# Nanobody variants against a Pseudomonas immunity protein

The target is the Immunity protein 40 domain-containing protein from Pseudomonas, possibly one domain of it: MTLADLQRLSVSQSELVLPYPHAITALQLLEATGAILMGWEGWLLYPDGRLGHSDMHQGTTDTSALSSSEAYSWAKASMTLSQNEHELQNETTDIKLLFCIVVNA

The starting nanobody, numbered sequentially along its chain: QLQLVESGGGLVQPGGSLRLSCAASGFTFGTHVMAWVRQPHGKGLEYIATIQGKSGKTYYSDSVKGRFTISRDNAKNTLYLQMNSLKPEDTAMYYCARLYRDGGRWYPYKGQGTQVTVSS

The predicted pose of the binder on its target:
Amino acid sequence: MTLADLQRLSVSQSELVLPYPHAITALQLLEATGAILMGWEGWLLYPDGRLGHSDMHQGTTDTSALSSSEAYSWAKASMTLSQNEHELQNETTDIKLLFCIVVNA
Amino acid sequence: QLQLVESGGGLVQPGGSLRLSCAASGFTFGTHVMAWVRQPHGKGLEYIATIQGKSGKTYYSDSVKGRFTISRDNAKNTLYLQMNSLKPEDTAMYYCARLYRDGGRWYPYKGQGTQVTVSS
């Protein structure tokens, strides 16, 4: 699976906004390209197709003090934890947590 | 003083097992998310596993899933990593980390590490 494949799966044409398994794959591929990770932001996809931003889920802080590998490692960890929290809070709903990955262009 | 002190590293043959420990102090251990990360020599830091404080729910990276088990003993303020079916590619410095969440963001704190070497 390539970054182009993941961009086609993204809910955004200009940003890489993906569900948990694809978001982790995107981090792995982005790291291999040497992209500088700034963090990630949570989006919500509602069953009716509406998109919203999540105030409860954001990743990586103060990346200016982190090496690239540290930034990617903590982003993977925080995405995993946020997905778990979302699943627990939304056991009876079809609201999906998506991860908007922010890199420095 | 926040401290995370890893121990239990060493030299082991492929296919062997090791158990790492992390002694925690200076914070309320039982309510914090804890993690293991590793760094092979000359390479980047790799996330391995997390365990939540209250629920005890665990998560693993694909590289260690099925072989490694993260656990905690909140009465002893100690985090563990049981490593089975060790491979040469598991050779790395292993770090205990605390993940603190505030304002929707995550704040990691990493210990000094313990070396694991898998070699015949």
């Amino acid at each position: 699976m390539t970054l182009a494949d993941l961009q086609r799966l993204s809910v955004s044409q200009s940003e890489l906004v993906l569900p948990y398994p694809h978001a982790i794959t995107a981090l792995q591929l982005l790291e291999a390209t040497g992209a500088i990770l700034m963090g990630w932001e949570g989006w919500l996809l509602y069953p009716d197709g509406r998109l919203g931003h999540s105030d409860m889920h954001q990743g990586t802080t103060d990346t200016s003090a982190l090496s690239s590998s540290e930034a990617y490692s903590w982003a993977k960890a925080s995405m995993t934890l946020s997905q778990n929290e979302h699943e627990l809070q939304n056991e009876t709903t079809d609201i999906k947590l998506l991860f908007c990955i922010v890199v420095n262009a | 003083q926040l401290q995370l002190v890893e121990s239990g590293g060493g030299l082991v043959q492929p296919g062997g097992s090791l158990r790492l420990s992390c002694a925690a102090s200076g914070f309320t251990f039982g309510t914090h998310v804890m993690a293991w990360v590793r760094q092979p020599h000359g390479k980047g830091l790799e996330y391995i596993a997390t365990i939540q404080g209250k629920s005890g729910k665990t998560y693993y990276s694909d590289s260690v899933k099925g072989r490694f088990t993260i656990s905690r003993d909140n009465a002893k303020n100690t985090l563990y990593l049981q490593m089975n079916s060790l491979k040469p590619e598991d050779t790395a410095m292993y770090y205990c980390a605390r993940l603190y969440r505030d304002g929707g963001r995550w704040y990691p704190y990493k210990g000094q590490g313990t070396q694991v070497t898998v070699s015949s």

All structures and binding effects here are computed predictions, not experimental measurements.

1. What happens with leucine in place of Gly104 and phenylalanine in place of Pro108, both in the binder's CDR3 loop? The variant ranks far lower than its parent sequence. Gly104 forms a backbone hydrogen bond with target Gln58, and Pro108 rests against target Trp74. No reliable complex emerges afterward, perhaps because glycine's flexibility or proline's rigidity shapes this loop.

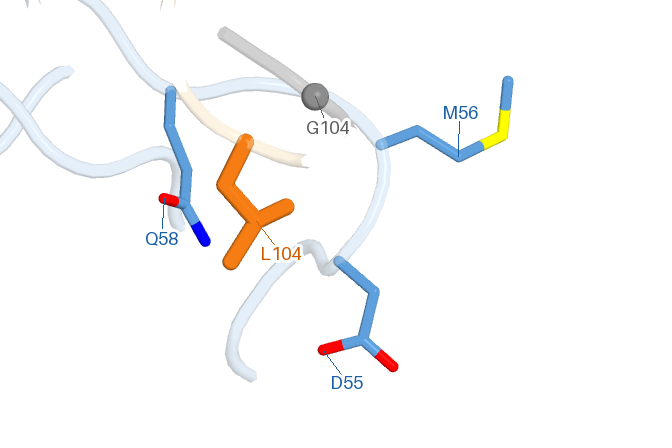
Leucine (orange) in place of Gly104 (gray), overlaid on the parent's pose, with target Asp55, Met56 and Gln58 (blue). Each close-up shows one of several predicted models, with close polar atoms joined by dashes; only those that persist from model to model count as bonds in the text.

2. How does tyrosine in place of Arg101, also in CDR3, fare? It comes out far behind in the prediction. Arginine makes a salt bridge with target Glu85 and hydrogen bonds to target His57 and the Met56 backbone. Tyrosine lacks the positive charge and branched donor group, which may explain why the variant cannot be placed confidently.

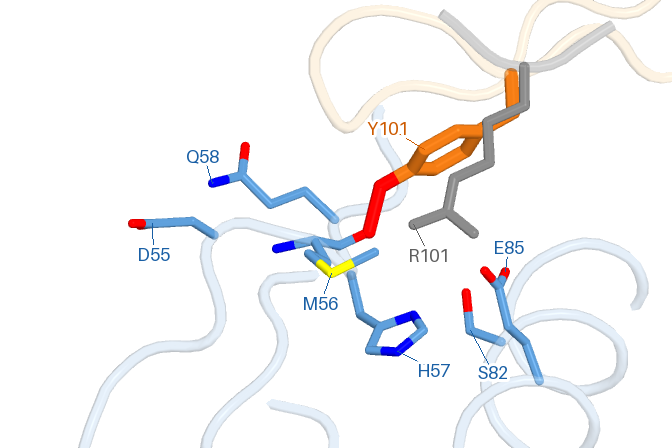
Tyrosine in place of Arg101, with target Met56, His57 and Glu85.

3. What does phenylalanine in place of Trp106 do in the same loop? It is expected to reduce affinity. Tryptophan lies against Ser78 and Leu81 on the target's helix. Phenylalanine's contacts are uncertain, but its smaller ring plausibly covers that surface less well.

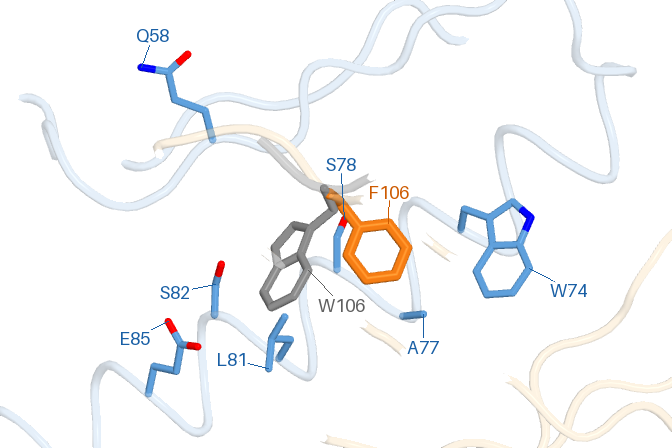
Phenylalanine in place of Trp106, with target Ser78 and Leu81.

4. What about asparagine in place of Tyr59, at the edge of CDR2, with serine in place of Trp106? This step ranks far lower. Tyr59 touches target Thr80 and hydrogen bonds to target Asn84, while Trp106 covers target Ser78 and Leu81. The variant has no dependable binding arrangement. Losing the large tryptophan ring is a likely cause, though neither change is isolated.

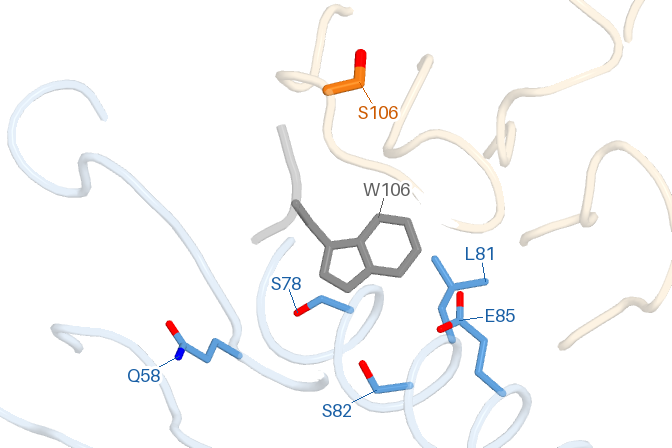
Serine in place of Trp106, overlaid on the parent's pose, with target Ser78 and Leu81.

5. How do asparagine in place of Gln52, in CDR2, and isoleucine in place of Pro108 compare with the parent sequence? They come out behind in the prediction. Gln52 hydrogen bonds to target Asn84 and Pro108 meets target Trp74, but their replacements cannot be positioned reliably. Shorter reach or an altered loop shape could be responsible.

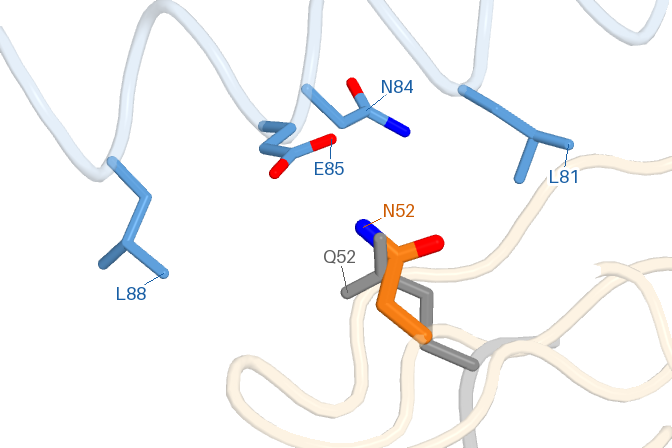
Asparagine in place of Gln52, with target Leu81, Asn84 and Glu85.

6. What follows from aspartate in place of both Gln52 and Tyr59? The pair is expected to enhance affinity and is carried forward. Both original residues hydrogen bond to target Asn84. Afterward, Asp52 has no persistent partner and Asp59 keeps only the contact with target Thr80, so the contacts do not explain the gain.

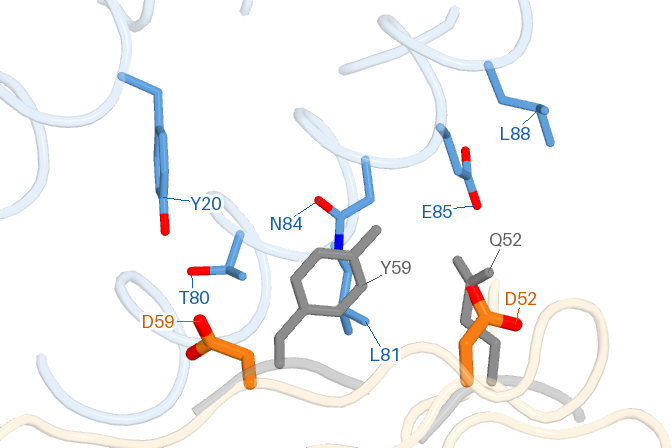
Aspartate in place of Gln52 and Tyr59, with target Tyr20, Thr80 and Asn84.

7. What is the effect of asparagine in place of Val33, in CDR1, and glutamine in place of Tyr107, in CDR3? The variant ranks far higher and becomes the parent sequence. Asn33 touches target Leu81 as valine does, while Gln107 replaces tyrosine's packing against target Thr61 with a hydrogen bond. Elsewhere, binder Asp59 gains a hydrogen bond to target Tyr20, and binder Tyr47 and Thr50 reach target Lys76 and Ala77, respectively. Losses include binder Lys57's bond to target Asn84. The nanobody may sit better overall, but neither change can take sole credit.

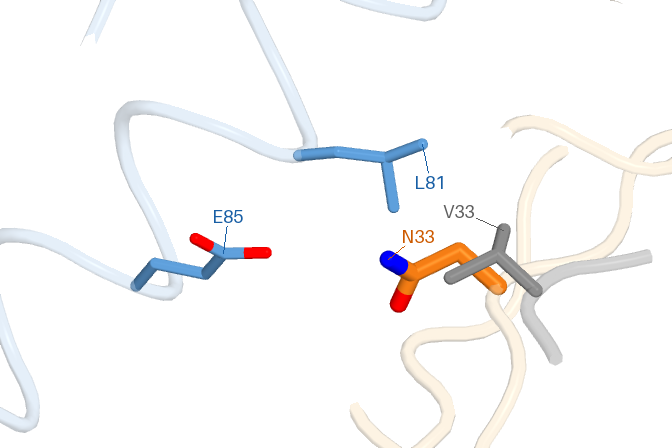
Asparagine in place of Val33, with target Leu81 and Glu85.

8. What does tyrosine in place of Asp59, restoring the starting residue, do now? It is expected to hurt greatly. Tyrosine keeps the contact with target Thr80 and regains packing and a hydrogen bond at target Asn84, but loses aspartate's bond to target Tyr20. This suggests that a compact carboxylate, well suited to accepting a bond from a tyrosine hydroxyl, is worth more here than a ring.

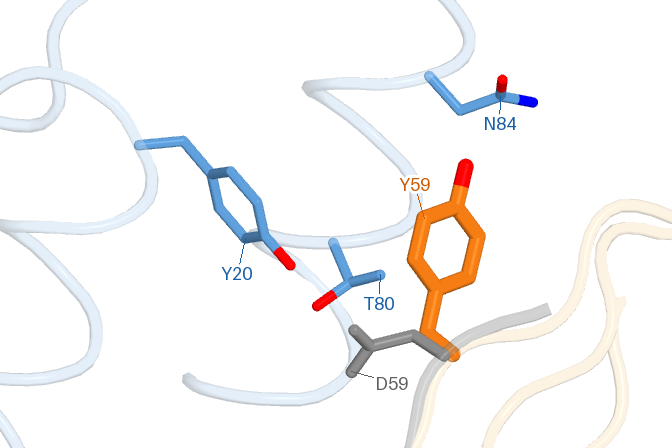
Tyrosine in place of Asp59, with target Tyr20, Thr80 and Asn84.

9. How does CDR3 respond to histidine in place of Trp106 and methionine in place of Pro108? The variant comes out far behind in the prediction. In this parent sequence, Trp106 spans target Ser78, Leu81 and Glu85 and hydrogen bonds to target Ser82, while Pro108 touches target Trp74. The new contacts are unresolved. Histidine may be too small, or methionine too flexible, to preserve the fit.

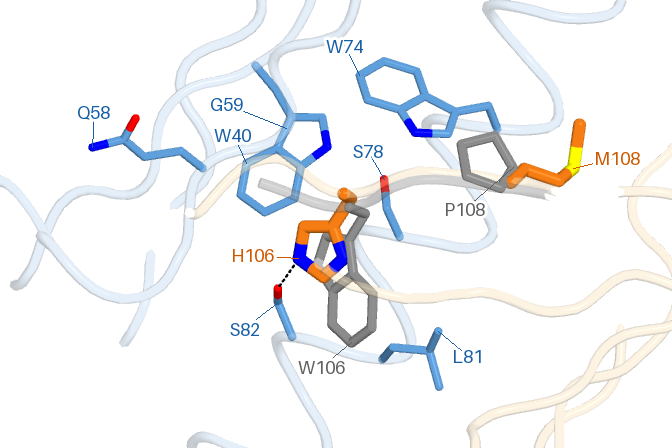
Histidine in place of Trp106 and methionine in place of Pro108, with target Trp74, Leu81 and Ser82.

10. Where do histidine in place of Thr50, at the base of CDR2, and threonine in place of Arg105, in CDR3, leave the design? It ranks far lower. Position 50 keeps target Leu81 but trades target Ala77 for Thr80, and position 105 moves from target Gln58 and Thr61 to target Gly59 and Thr60. Binder framework residue Leu45 exchanges its backbone bonds to target Ser69 and Ser73 for bonding to Trp74. Such distant effects suggest that the whole binder shifts.

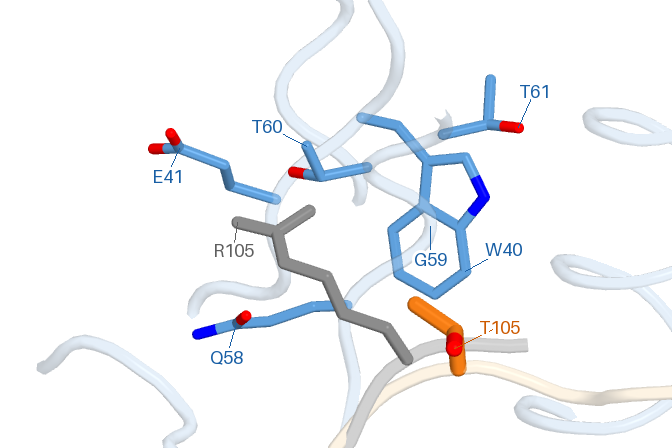
Threonine in place of Arg105, with target Gln58, Gly59, Thr60 and Thr61.

11. What comes of glycine in place of His32, in CDR1? It is expected to help, and this variant becomes the parent sequence. Neither residue consistently touches the target, and binder Gly104 loses its backbone bond to target Gln58. The contacts leave the improvement unexplained, although an indirect effect on loop shape is possible.

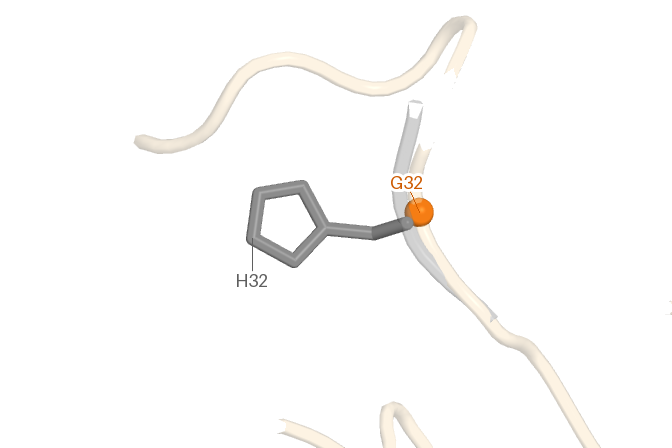
Glycine in place of His32, with no target residue close enough to draw.

12. How does aspartate in place of Leu99, at the start of CDR3, compare? It is expected to reduce affinity sharply. Leucine nestles against target Ala77, Ser78 and Leu81, whereas the aspartate variant gives no trustworthy complex. Burying a charge against this largely nonpolar patch is probably costly.

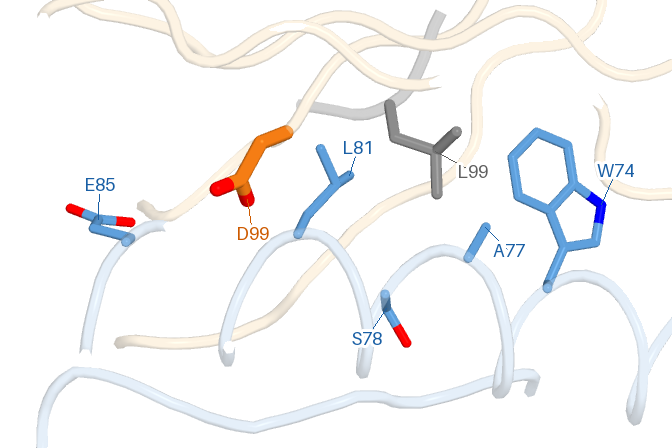
Aspartate in place of Leu99, with target Ala77, Ser78 and Leu81.

13. What about alanine in place of the binder's Gly32? It ranks about level, and glycine stays. Neither makes a lasting contact with the target. The tie suggests that glycine's unusual backbone freedom is unnecessary here and that being small may be enough.

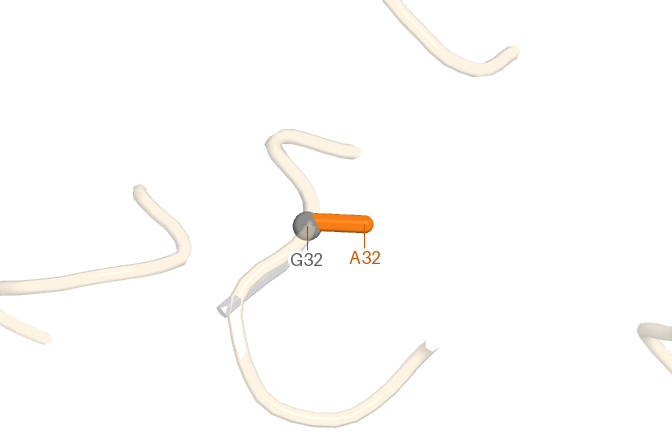
Alanine in place of Gly32, with no target residue close enough to draw.

14. What happens to the binder with serine in place of Asn33 and glutamine in place of Asp52? This step comes out behind in the prediction. Both positions still touch target Leu81, but the longer glutamine hydrogen bonds to target Glu85 instead of Asn84, which now bonds to binder Lys57. These exchanges do not reveal which change causes the decline.

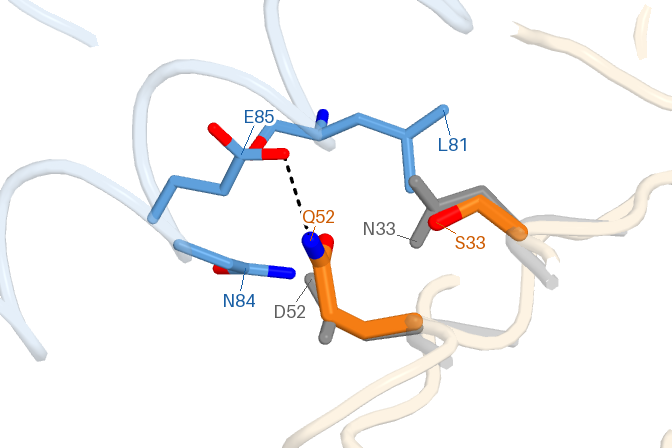
Serine in place of Asn33 and glutamine in place of Asp52, with target Leu81, Asn84 and Glu85.

15. How does the binder fare with tyrosine in place of Thr50 and aspartate in place of Gly104? It ranks far lower. Asp104 packs against target Gln58 and bonds to its backbone, where glycine only grazes that loop. However, Tyr50 meets target Leu81 instead of Ala77. Binder Asp59 and Arg101 lose their bonds to target Tyr20 and His57, and binder Leu99 loses target Leu81. As in step 10, a ring at position 50 may displace other contacts, although it is never tested alone.

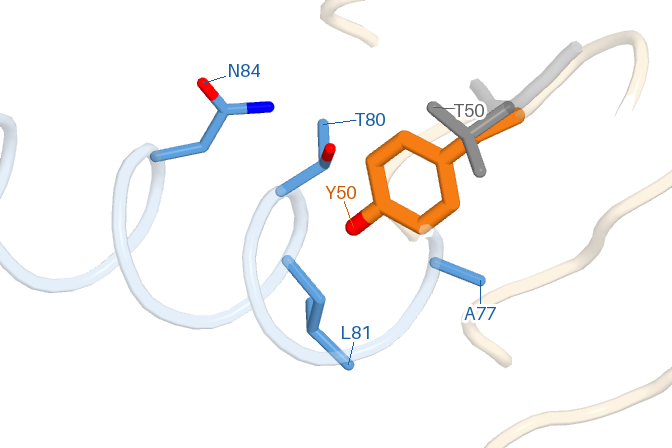
Tyrosine in place of Thr50, with target Ala77, Thr80 and Leu81.

16. What do asparagine in place of Asp52 and tyrosine in place of Asp59 do to the binder? They are expected to hurt. Asn52 keeps the hydrogen bond to target Asn84 but packs there instead of on target Leu81. Tyr59 touches target Tyr20, Thr80 and Asn84, yet lacks aspartate's bond to Tyr20. That loss echoes step 8 and may outweigh the added packing.

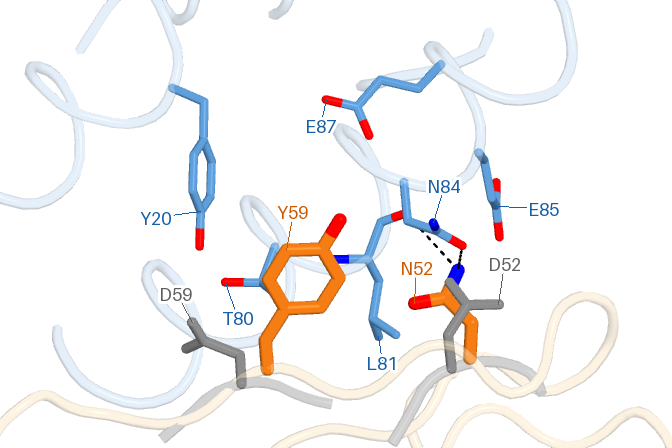
Asparagine in place of Asp52 and tyrosine in place of Asp59, with target Tyr20, Thr80 and Asn84.

17. What follows from phenylalanine in place of Ser55, in CDR2, and tryptophan in place of Leu99? The pair comes out far behind in the prediction. Ser55 only brushes target Leu88, while Leu99 fits against target Ala77, Ser78 and Leu81. The variant's placement is uncertain. Tryptophan may be too bulky for leucine's space, though phenylalanine could also contribute.

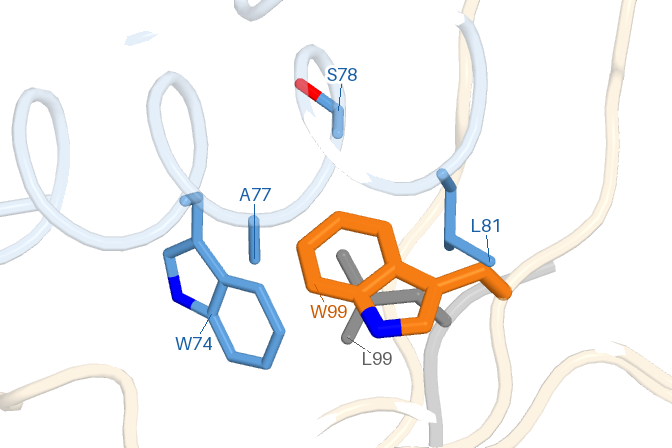
Tryptophan in place of Leu99, with target Trp74, Ala77, Ser78 and Leu81.

18. How does CDR2 respond to phenylalanine in place of Asp52 and lysine in place of Ser55? The prediction is essentially unchanged, and the parent sequence is kept. Phe52 gives up the hydrogen bond to target Asn84 but spreads across target Leu81, Asn84, Glu85 and Leu88. Lys55 leans on target Leu88, which serine scarcely reaches. Broader packing may roughly offset the lost bond.

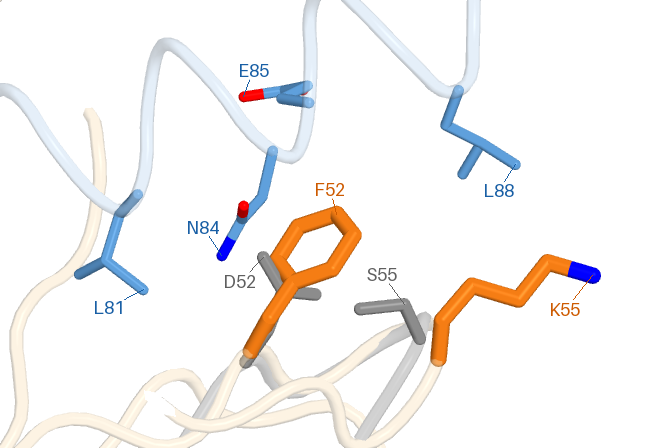
Phenylalanine in place of Asp52 and lysine in place of Ser55, with target Leu81, Asn84 and Leu88.

The best design carries Gly32, Asn33, Asp52, Asp59 and Gln107, from steps 6, 7 and 11. It ranks far higher than the start, and its interface is predicted with confidence: QLQLVESGGGLVQPGGSLRLSCAASGFTFGTGNMAWVRQPHGKGLEYIATIDGKSGKTDYSDSVKGRFTISRDNAKNTLYLQMNSLKPEDTAMYYCARLYRDGGRWQPYKGQGTQVTVSS

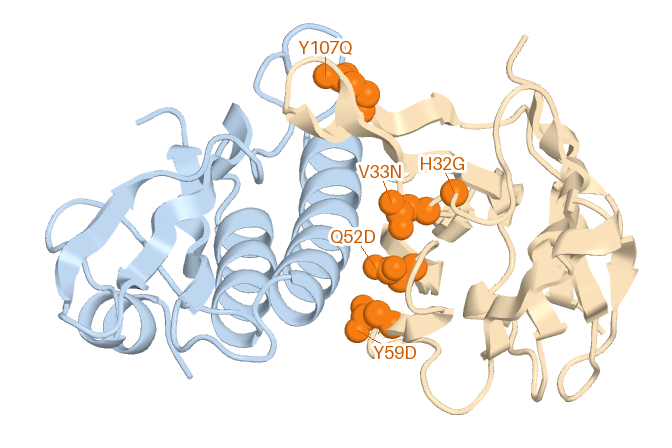
The final complex, with the target pale blue, the binder pale orange and side chains that differ from the start as orange spheres.

The predictions favor a binder that covers the target's helix around Trp74, Ala77 and Leu81 and makes polar contacts alongside it. Binder Val37, Ala97 and Pro108 pack around target Trp74, while framework residues Leu45 and Tyr47 make backbone bonds near target Ser73.

Single changes give the clearest evidence for what each binder position needs. They favor nonpolar leucine at 99 against the helix, a broad tryptophan ring at 106, arginine at 101 to pair with target Glu85, and aspartate at 59 to bond to target Tyr20. A small residue is preferred at 32. Asn33 and Gln107 are supported only as a pair, and position 52 appears to accept either aspartate or, alongside Lys55, phenylalanine.

The predictions argue against a negative charge at 99, a smaller side chain at 106, and tyrosine at 59 or 101. Paired changes also caution, less conclusively, against rings at 50, tryptophan at 99, and replacing Gly104 or Pro108.